# Editing a nanobody against an Asp23/Gls24 family protein

The target is an envelope stress response protein from Microbacterium sp., or possibly one domain of it: MSDLEPLARRVDDALRAVDGVVDVYAARPLAARVLRTTLDADAPLSAVTENTDGLTVEVSIGVTDASPSVDTARRAAIAVGEALGGTPASLTVRVSRVVRDAGAVGAGGVA

The starting nanobody is: QVQLVESGGGLVQAGGSLRLSCAASGRNFERFQMAWFRQAPGKEREFVAAVKGDGKTDYADSVKGRFTISRDNAKNTVFLQMNSLKPEDTAVYYCAAMLIKPGPKQTQLRFYWGQGTQVTVSS

In silico complex, binder last:
């Protein structure tokens, strides 16, 4: 289990670098919320599980509305694939939130 | 779940040809968009070609006219015919399957990666 935490952290880092991804959420919100309250706030947000056939990866992201959510999710899936290397993987990318791009409205709506 | 197994990679001389295959397991193969990506050492994984369930294709500019993607839905297989190969085509080639589940509030993308197959083009 501890040897999958570095991989899950690499997945989180890869997601944060994707253009259009503005946030990364716990892939399993109820379980991750409990773990963070009782353990470490540095726990990875993405879920990585090892199977006999490869990896199962679940991620949950917030994206801007500046691009179609599907396009951002595809870029995220590619970035996750790079972080996983040559290991066969099954990815579920959930776009859990679409955030309005504040660039055109800027800081006008933000106090 | 879907498993993807690539084959057909190898060493080939510049100007030569290779045909890559990707066997997919699982149901509803025709619903997946199938794609090939490649990754050279020290470089980012890049898109090569895609084919939708309806047969529509898309190609990266660097491979247009040289590579042809196709699929056989009866055999759950996608192919990449690579012609006029250049040393710059040297990479690990990954098969990918993508299923988009649109929803009114959330989009879910299921994405599957194979283990890759090495293509080496010598001068």
């Amino acid at each position: 289990m501890s040897d999958l935490e570095p991989l899950a952290r690499r997945v989180d880092d890869a997601l944060r670098a994707v253009d259009g991804v503005v946030d990364v959420y716990a892939a399993r919100p109820l379980a991750a919320r409990v773990l963070r309250t009782t353990l470490d706030a540095d726990a990875p947000l993405s879920a990585v599980t090892e199977n006999t056939d490869g990896l199962t990866v679940e991620v949950s992201i917030g994206v801007t509305d500046a691009s179609p959510s599907v396009d951002t999710a595809r870029r995220a899936a590619i970035a996750v694939g790079e972080a996983l290397g040559g290991t066969p993987a099954s990815l579920t990318v959930r776009v859990s939130r679409v955030v309005r791009d504040a660039g055109a409205v800027g800081a006008g709506g933000v106090a | 779940q879907v498993q993807l197994v690539e084959s057909g990679g190898g060493l080939v001389q510049a100007g030569g040809s290779l045909r890559l295959s990707c066997a997919a397991s699982g149901r509803n193969f025709e619903r997946f968009q199938m794609a090939w990506f490649r990754q050279a050492p020290g470089k980012e994984r890049e898109f090569v070609a895609a084919v939708k369930g309806d047969g529509k294709t898309d190609y990266a500019d660097s491979v247009k006219g040289r590579f042809t993607i196709s699929r056989d839905n009866a055999k759950n297989t996608v192919f990449l015919q690579m012609n006029s190969l250049k040393p710059e085509d040297t990479a690990v080639y990954y098969c990918a399957a993508m299923l988009i589940k649109p929803g009114p509030k959330q989009t879910q993308l299921r994405f599957y990666w194979g283990q890759g197959t090495q293509v080496t083009v010598s001068s």

The site centres on a target helix, bearing V70, A73, R74, A77 and I78, and a neighbouring strand, A89 to V95. The binder's CDR3 runs along that strand, with backbone hydrogen bonds from T107, L109, F111 and the adjoining framework residue W113. Numbering is sequential along each chain, not by an antibody scheme.

All structures and binding changes here are computed, not measured. Each round edits the best design so far, called the reference.

## F111->V

What should F111->V do to target engagement? Probably weaken it greatly. Valine keeps the backbone bond to target L91 but loses the ring's contact with target A77, and binder W113 loses contact with target I78. Valine seems too short to reach the helix.

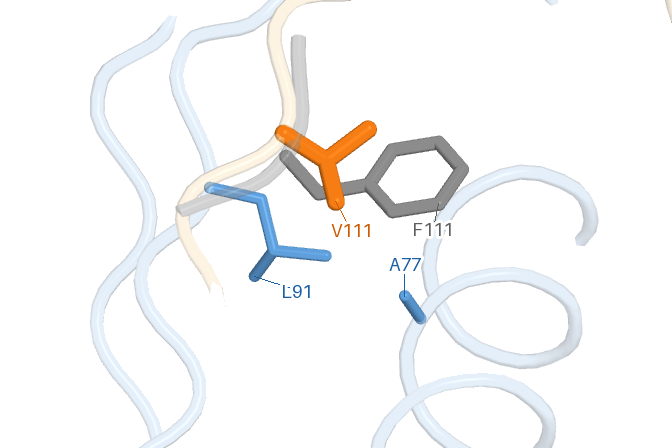
F111->V near target A77 and L91, with the old side chain gray, the new one orange and target residues blue. Each close-up shows one of several predicted models, with close polar atoms joined by dashes; the discussion ignores those that don't recur across predictions.

## Q108->I/F111->V

Would Q108->I/F111->V make the binder better? Probably not; it looks far worse. No reliable placement emerges to compare with the original contacts, Q108 on target T92 and F111 on target A77. Since F111->V is costly alone, we learn little about isoleucine.

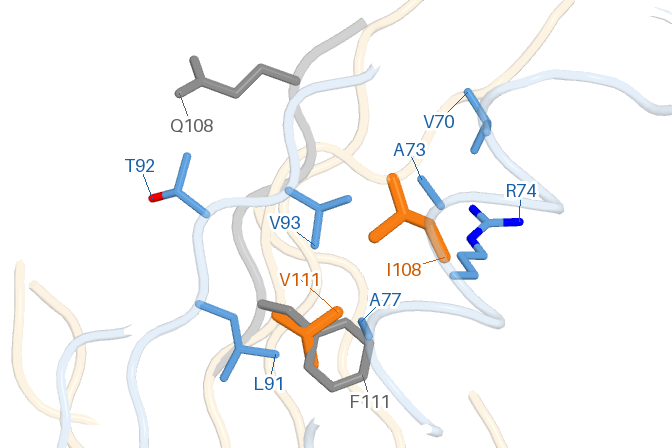
Q108->I/F111->V overlaid on the earlier pose, near target A77, L91 and T92.

## I100->F/L109->F

Following I100->F/L109->F, how does binding compare with the reference? It is predicted to be far worse, with an uncertain pose. In the reference, I100 touches target V70, while L109 nestles against target A73, R74 and V93. Either ring might crowd the helix.

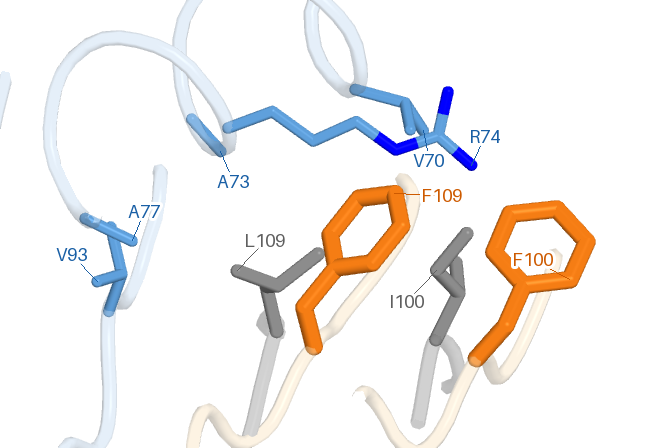
I100->F/L109->F overlaid on the earlier pose, near target V70, A73 and R74.

## F111->Y/Y112->L

Can you tell what F111->Y/Y112->L does to affinity? It is predicted to lower it sharply. Y111 retains target A77 and adds target R74 and L91, while L112 still touches target S90. Binder R110 gains a hydrogen bond to S90, though L109 loses R74. These contacts do not explain so large a drop.

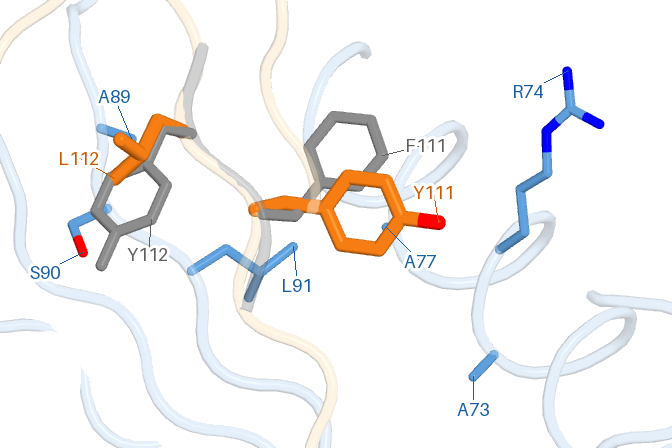
F111->Y/Y112->L near target R74, A77, S90 and L91.

## I100->V/F111->T/Y112->F

How does I100->V/F111->T/Y112->F change affinity? It probably lowers it greatly, and the binder has no dependable pose. The edits trim the side chains touching target V70, A77 and S90. Losing the ring at 111 is a plausible cause, but is not isolated.

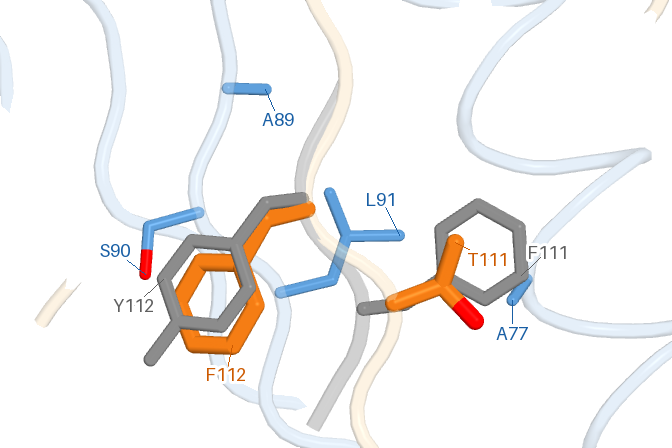
F111->T/Y112->F overlaid on the earlier pose, near target A77, S90 and L91.

## L109->F/R110->Y

What follows from L109->F/R110->Y for engagement? Probably a severe weakening, with no trustworthy placement. The original R110 only grazes target L91 and T92, whereas L109 lies between the target's helix and strand, making crowding there the likelier explanation.

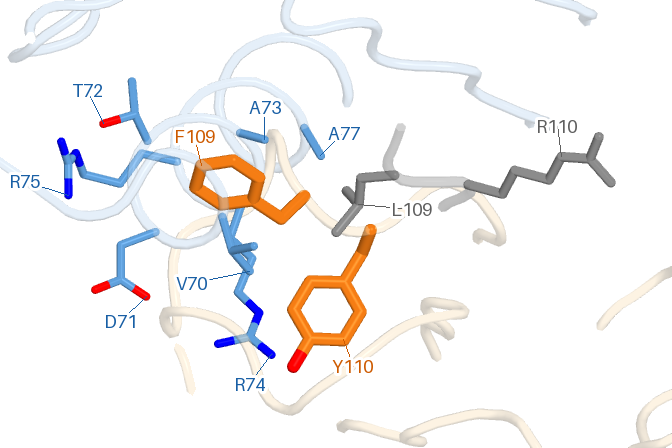
L109->F/R110->Y overlaid on the earlier pose, near target A73, R74 and A77.

## T107->F/F111->N/Y112->W

Would T107->F/F111->N/Y112->W improve the binder? Probably not; it looks much worse, and its pose is unresolved. Larger side chains go in beside target V95 and S90, and a polar amide replaces the ring on target A77. We cannot separate their effects.

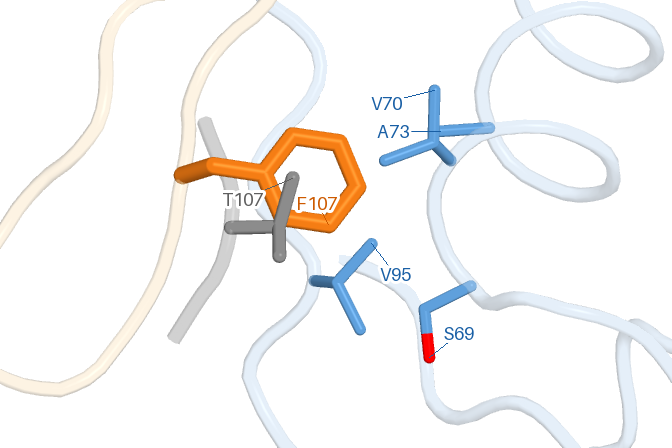
T107->F near target S69, V70, A73 and V95.

## T107->V

After T107->V, how does the binder compare with the reference? It is predicted to bind better, and becomes the new reference. Valine preserves the backbone bond to target V95 and adds packing against target V70 and V95. Exchanging threonine's hydroxyl for a methyl appears to suit these nonpolar neighbours.

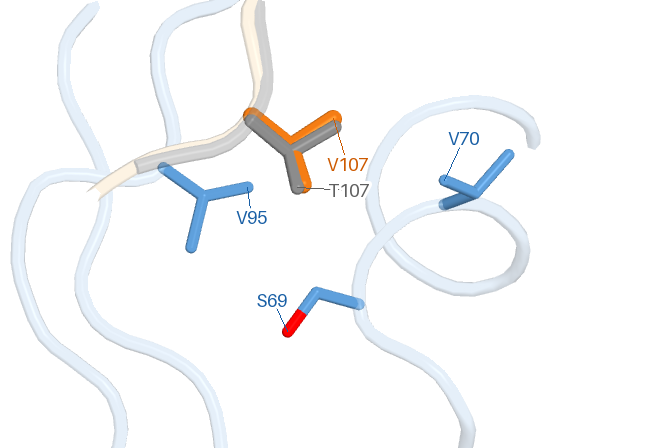
T107->V near target S69, V70 and V95.

## V107->I/F111->I

What does V107->I/F111->I do to affinity? The prediction is a steep fall. I107 additionally reaches target S69, and I111 touches target A77 and L91. However, binder M98, I100 and R110 lose their packing on target R74, V70 and T92, respectively. Local gains may come at the expense of the loop's overall fit.

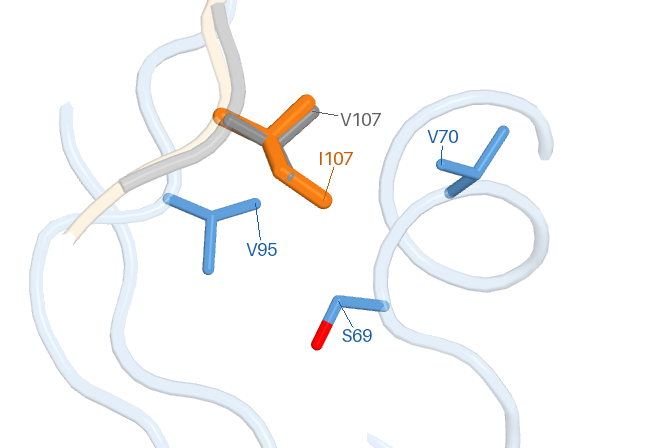
V107->I near target S69, V70 and V95.

## Y112->R

How does Y112->R change affinity? It probably lowers it substantially. Tyrosine rests on target S90; arginine keeps that contact, touches target A89, and hydrogen-bonds to S90 and the backbone of target D53. But binder R110 loses its hold on target T92, and W113 its bond to the target A77 backbone. The new bonds apparently do not repay that disturbance.

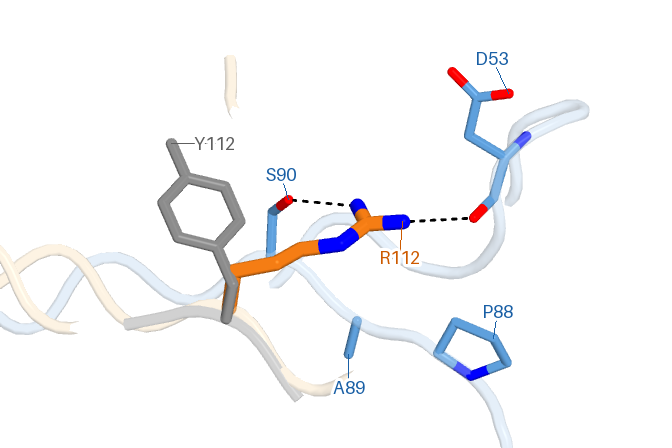
Y112->R near target D53, A89 and S90.

## M98->D/Y112->R

What do you expect of M98->D/Y112->R? Probably far weaker engagement. D98 exchanges methionine's packing on target R74 for a salt bridge, and R112 hydrogen-bonds to target S90. Binder R45 loses target G81, and R110 its bond to target T92. With the costly R112 present, we cannot judge aspartate itself.

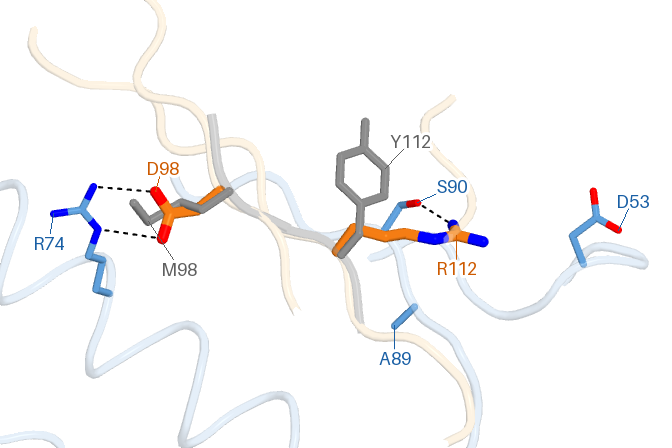
M98->D/Y112->R near target R74 and S90.

## I100->Y/L109->I

Would I100->Y/L109->I make a better binder? Probably not; it looks far worse. Y100 still touches target V70, while I109 keeps target A73 but trades R74 for V70. Binder V107 loses V70, and W113 loses target L91. The ring or isoleucine's earlier branching may upset the packing.

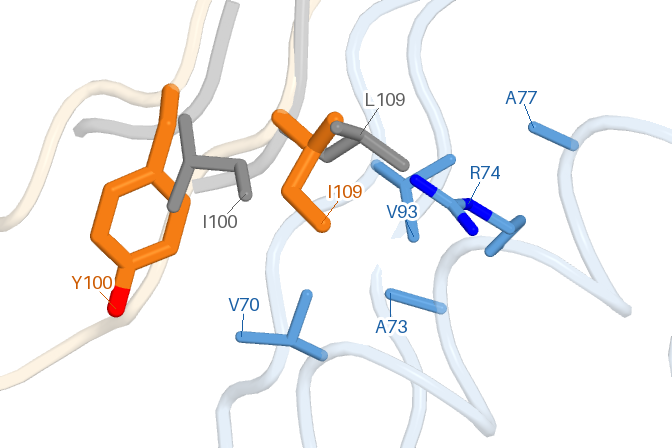
I100->Y/L109->I near target V70, A73 and R74.

## L109->Y

With L109->Y, how does binding compare with the reference? It is modelled as far worse, with no settled pose. This single edit suggests that leucine's space beside target A73 and R74 cannot take a bulky ring, consistent with both rounds containing F109.

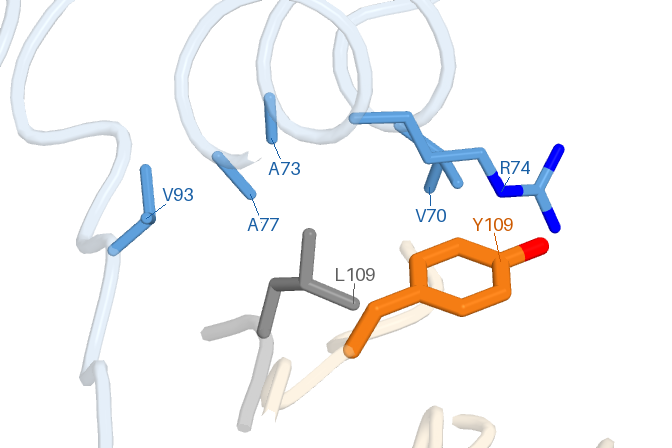
L109->Y overlaid on the earlier pose, near target A73, R74 and V93.

## Q106->E/R110->K

Can you say what Q106->E/R110->K does to affinity? It is predicted to raise it, so both edits join the reference. E106 keeps glutamine's packing on target R94 and adds a salt bridge. K110 packs against and hydrogen-bonds to target T92, as arginine did. The charge pairing is an appealing explanation, though neither edit is tested alone.

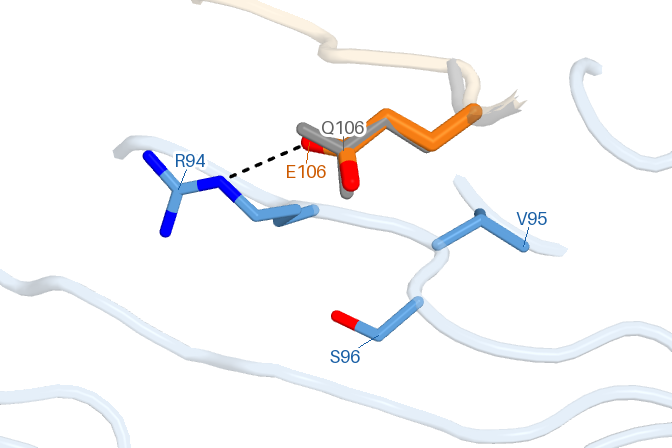
Q106->E near target R94, V95 and S96.

## V107->G

How does V107->G change affinity? It probably lowers it. The backbone bond to target V95 survives, but side-chain packing there disappears, and binder E106 loses its packing and salt bridge with target R94. Glycine's flexibility may loosen this end of the strand.

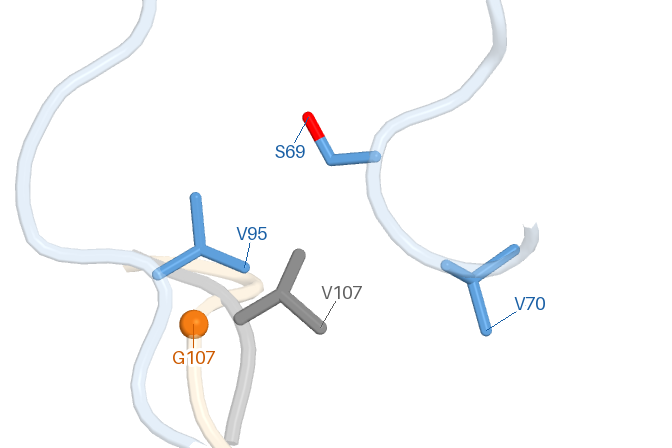
V107->G near target S69, V70 and V95.

## D58->N/M98->E/Q108->V

What should D58->N/M98->E/Q108->V do to engagement? Probably strengthen it, and all three edits are carried forward. E98 keeps methionine's packing on target R74 and adds a salt bridge. V108, a good strand former, touches target R94 where glutamine touched T92, while binder E106 stops packing on R94. Position 58, in CDR2, makes no lasting contact before or after. The credit belongs to the combination.

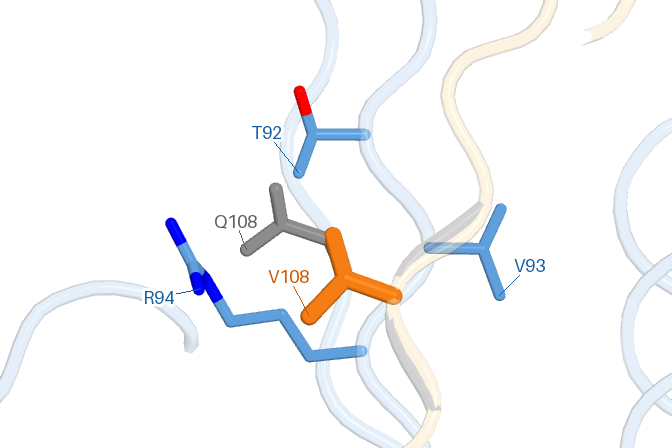
Q108->V near target T92, V93 and R94.

## L109->T

Would L109->T improve the binder? Probably not; it looks much worse. Threonine holds the backbone bond to target V93 but no longer packs on target A73 or R74. Binder V107 also loses its packing on target V95, although E106 regains it on target R94. A short, polar side chain seems to leave leucine's space underfilled.

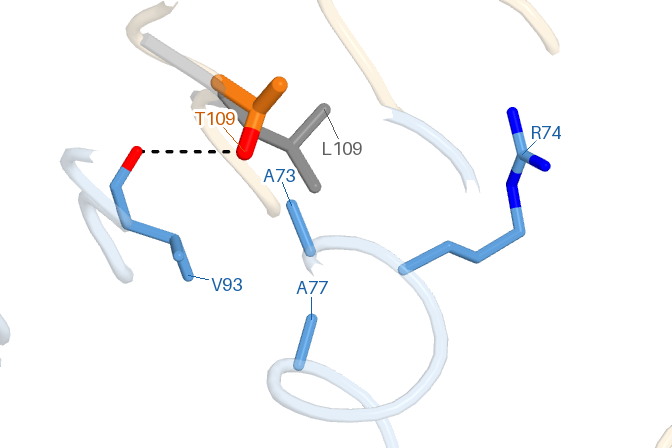
L109->T near target A73, R74 and V93.

## V108->F/L109->W

Following V108->F/L109->W, how does the binder compare with the reference? It is expected to bind far worse, and cannot be placed reliably. Rings replace the valine on target R94 and the leucine on target A73 and R74. Crowding at 109 would fit the earlier rounds, but F108 may contribute.

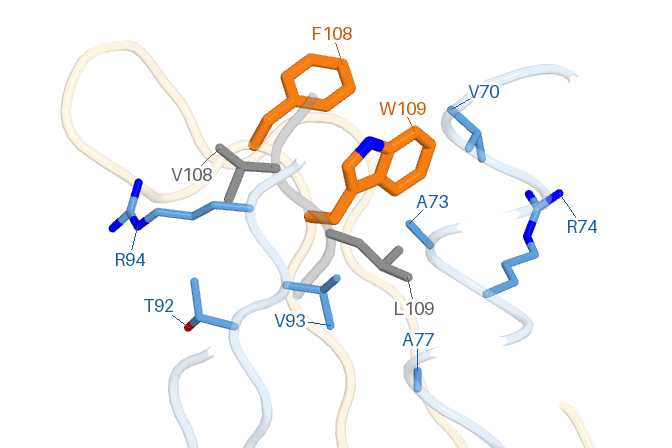
V108->F/L109->W overlaid on the earlier pose, near target A73, R74 and R94.

## The resulting design

The best design carries D58->N/M98->E/Q106->E/T107->V/Q108->V/R110->K. It has a confidently modelled interface and is predicted to bind far better than the start.

Its sequence is: QVQLVESGGGLVQAGGSLRLSCAASGRNFERFQMAWFRQAPGKEREFVAAVKGDGKTNYADSVKGRFTISRDNAKNTVFLQMNSLKPEDTAVYYCAAELIKPGPKEVVLKFYWGQGTQVTVSS

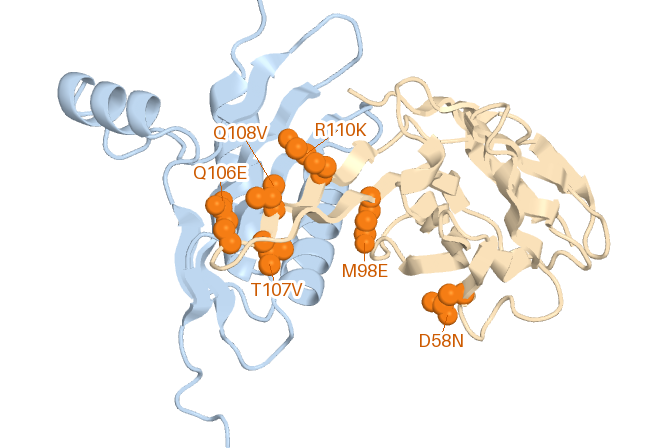
The whole final complex, with the target pale blue, the binder pale orange and side chains that differ from the start as orange spheres.

## What this target wants

The predictions favor a binder strand paired with the target's, through backbone bonds at 107, 109, 111 and 113, with nonpolar side chains reaching toward the helix. That means valine at 107 against target V70 and V95, leucine at 109 against target A73 and R74, and phenylalanine at 111 against target A77. Binder I100 covers target V70, and Y112 rests on target S90. Framework residues F37, R45 and W113, never varied, hold the helix around target I78 to E82.

Around this core, the favored design has glutamate at 98 paired with target R74, valine at 108 on target R94, and lysine at 110 on target T92. Each is supported only in combination, as is E106, whose salt bridge to R94 is not a steady feature of the final model.

The predictions argue against glycine at 107, rings or threonine at 109, valine at 111 and arginine at 112. Every design replacing L109, F111 or Y112 fares far worse, even with added contacts, so judge a new contact by what it does to the rest of the interface.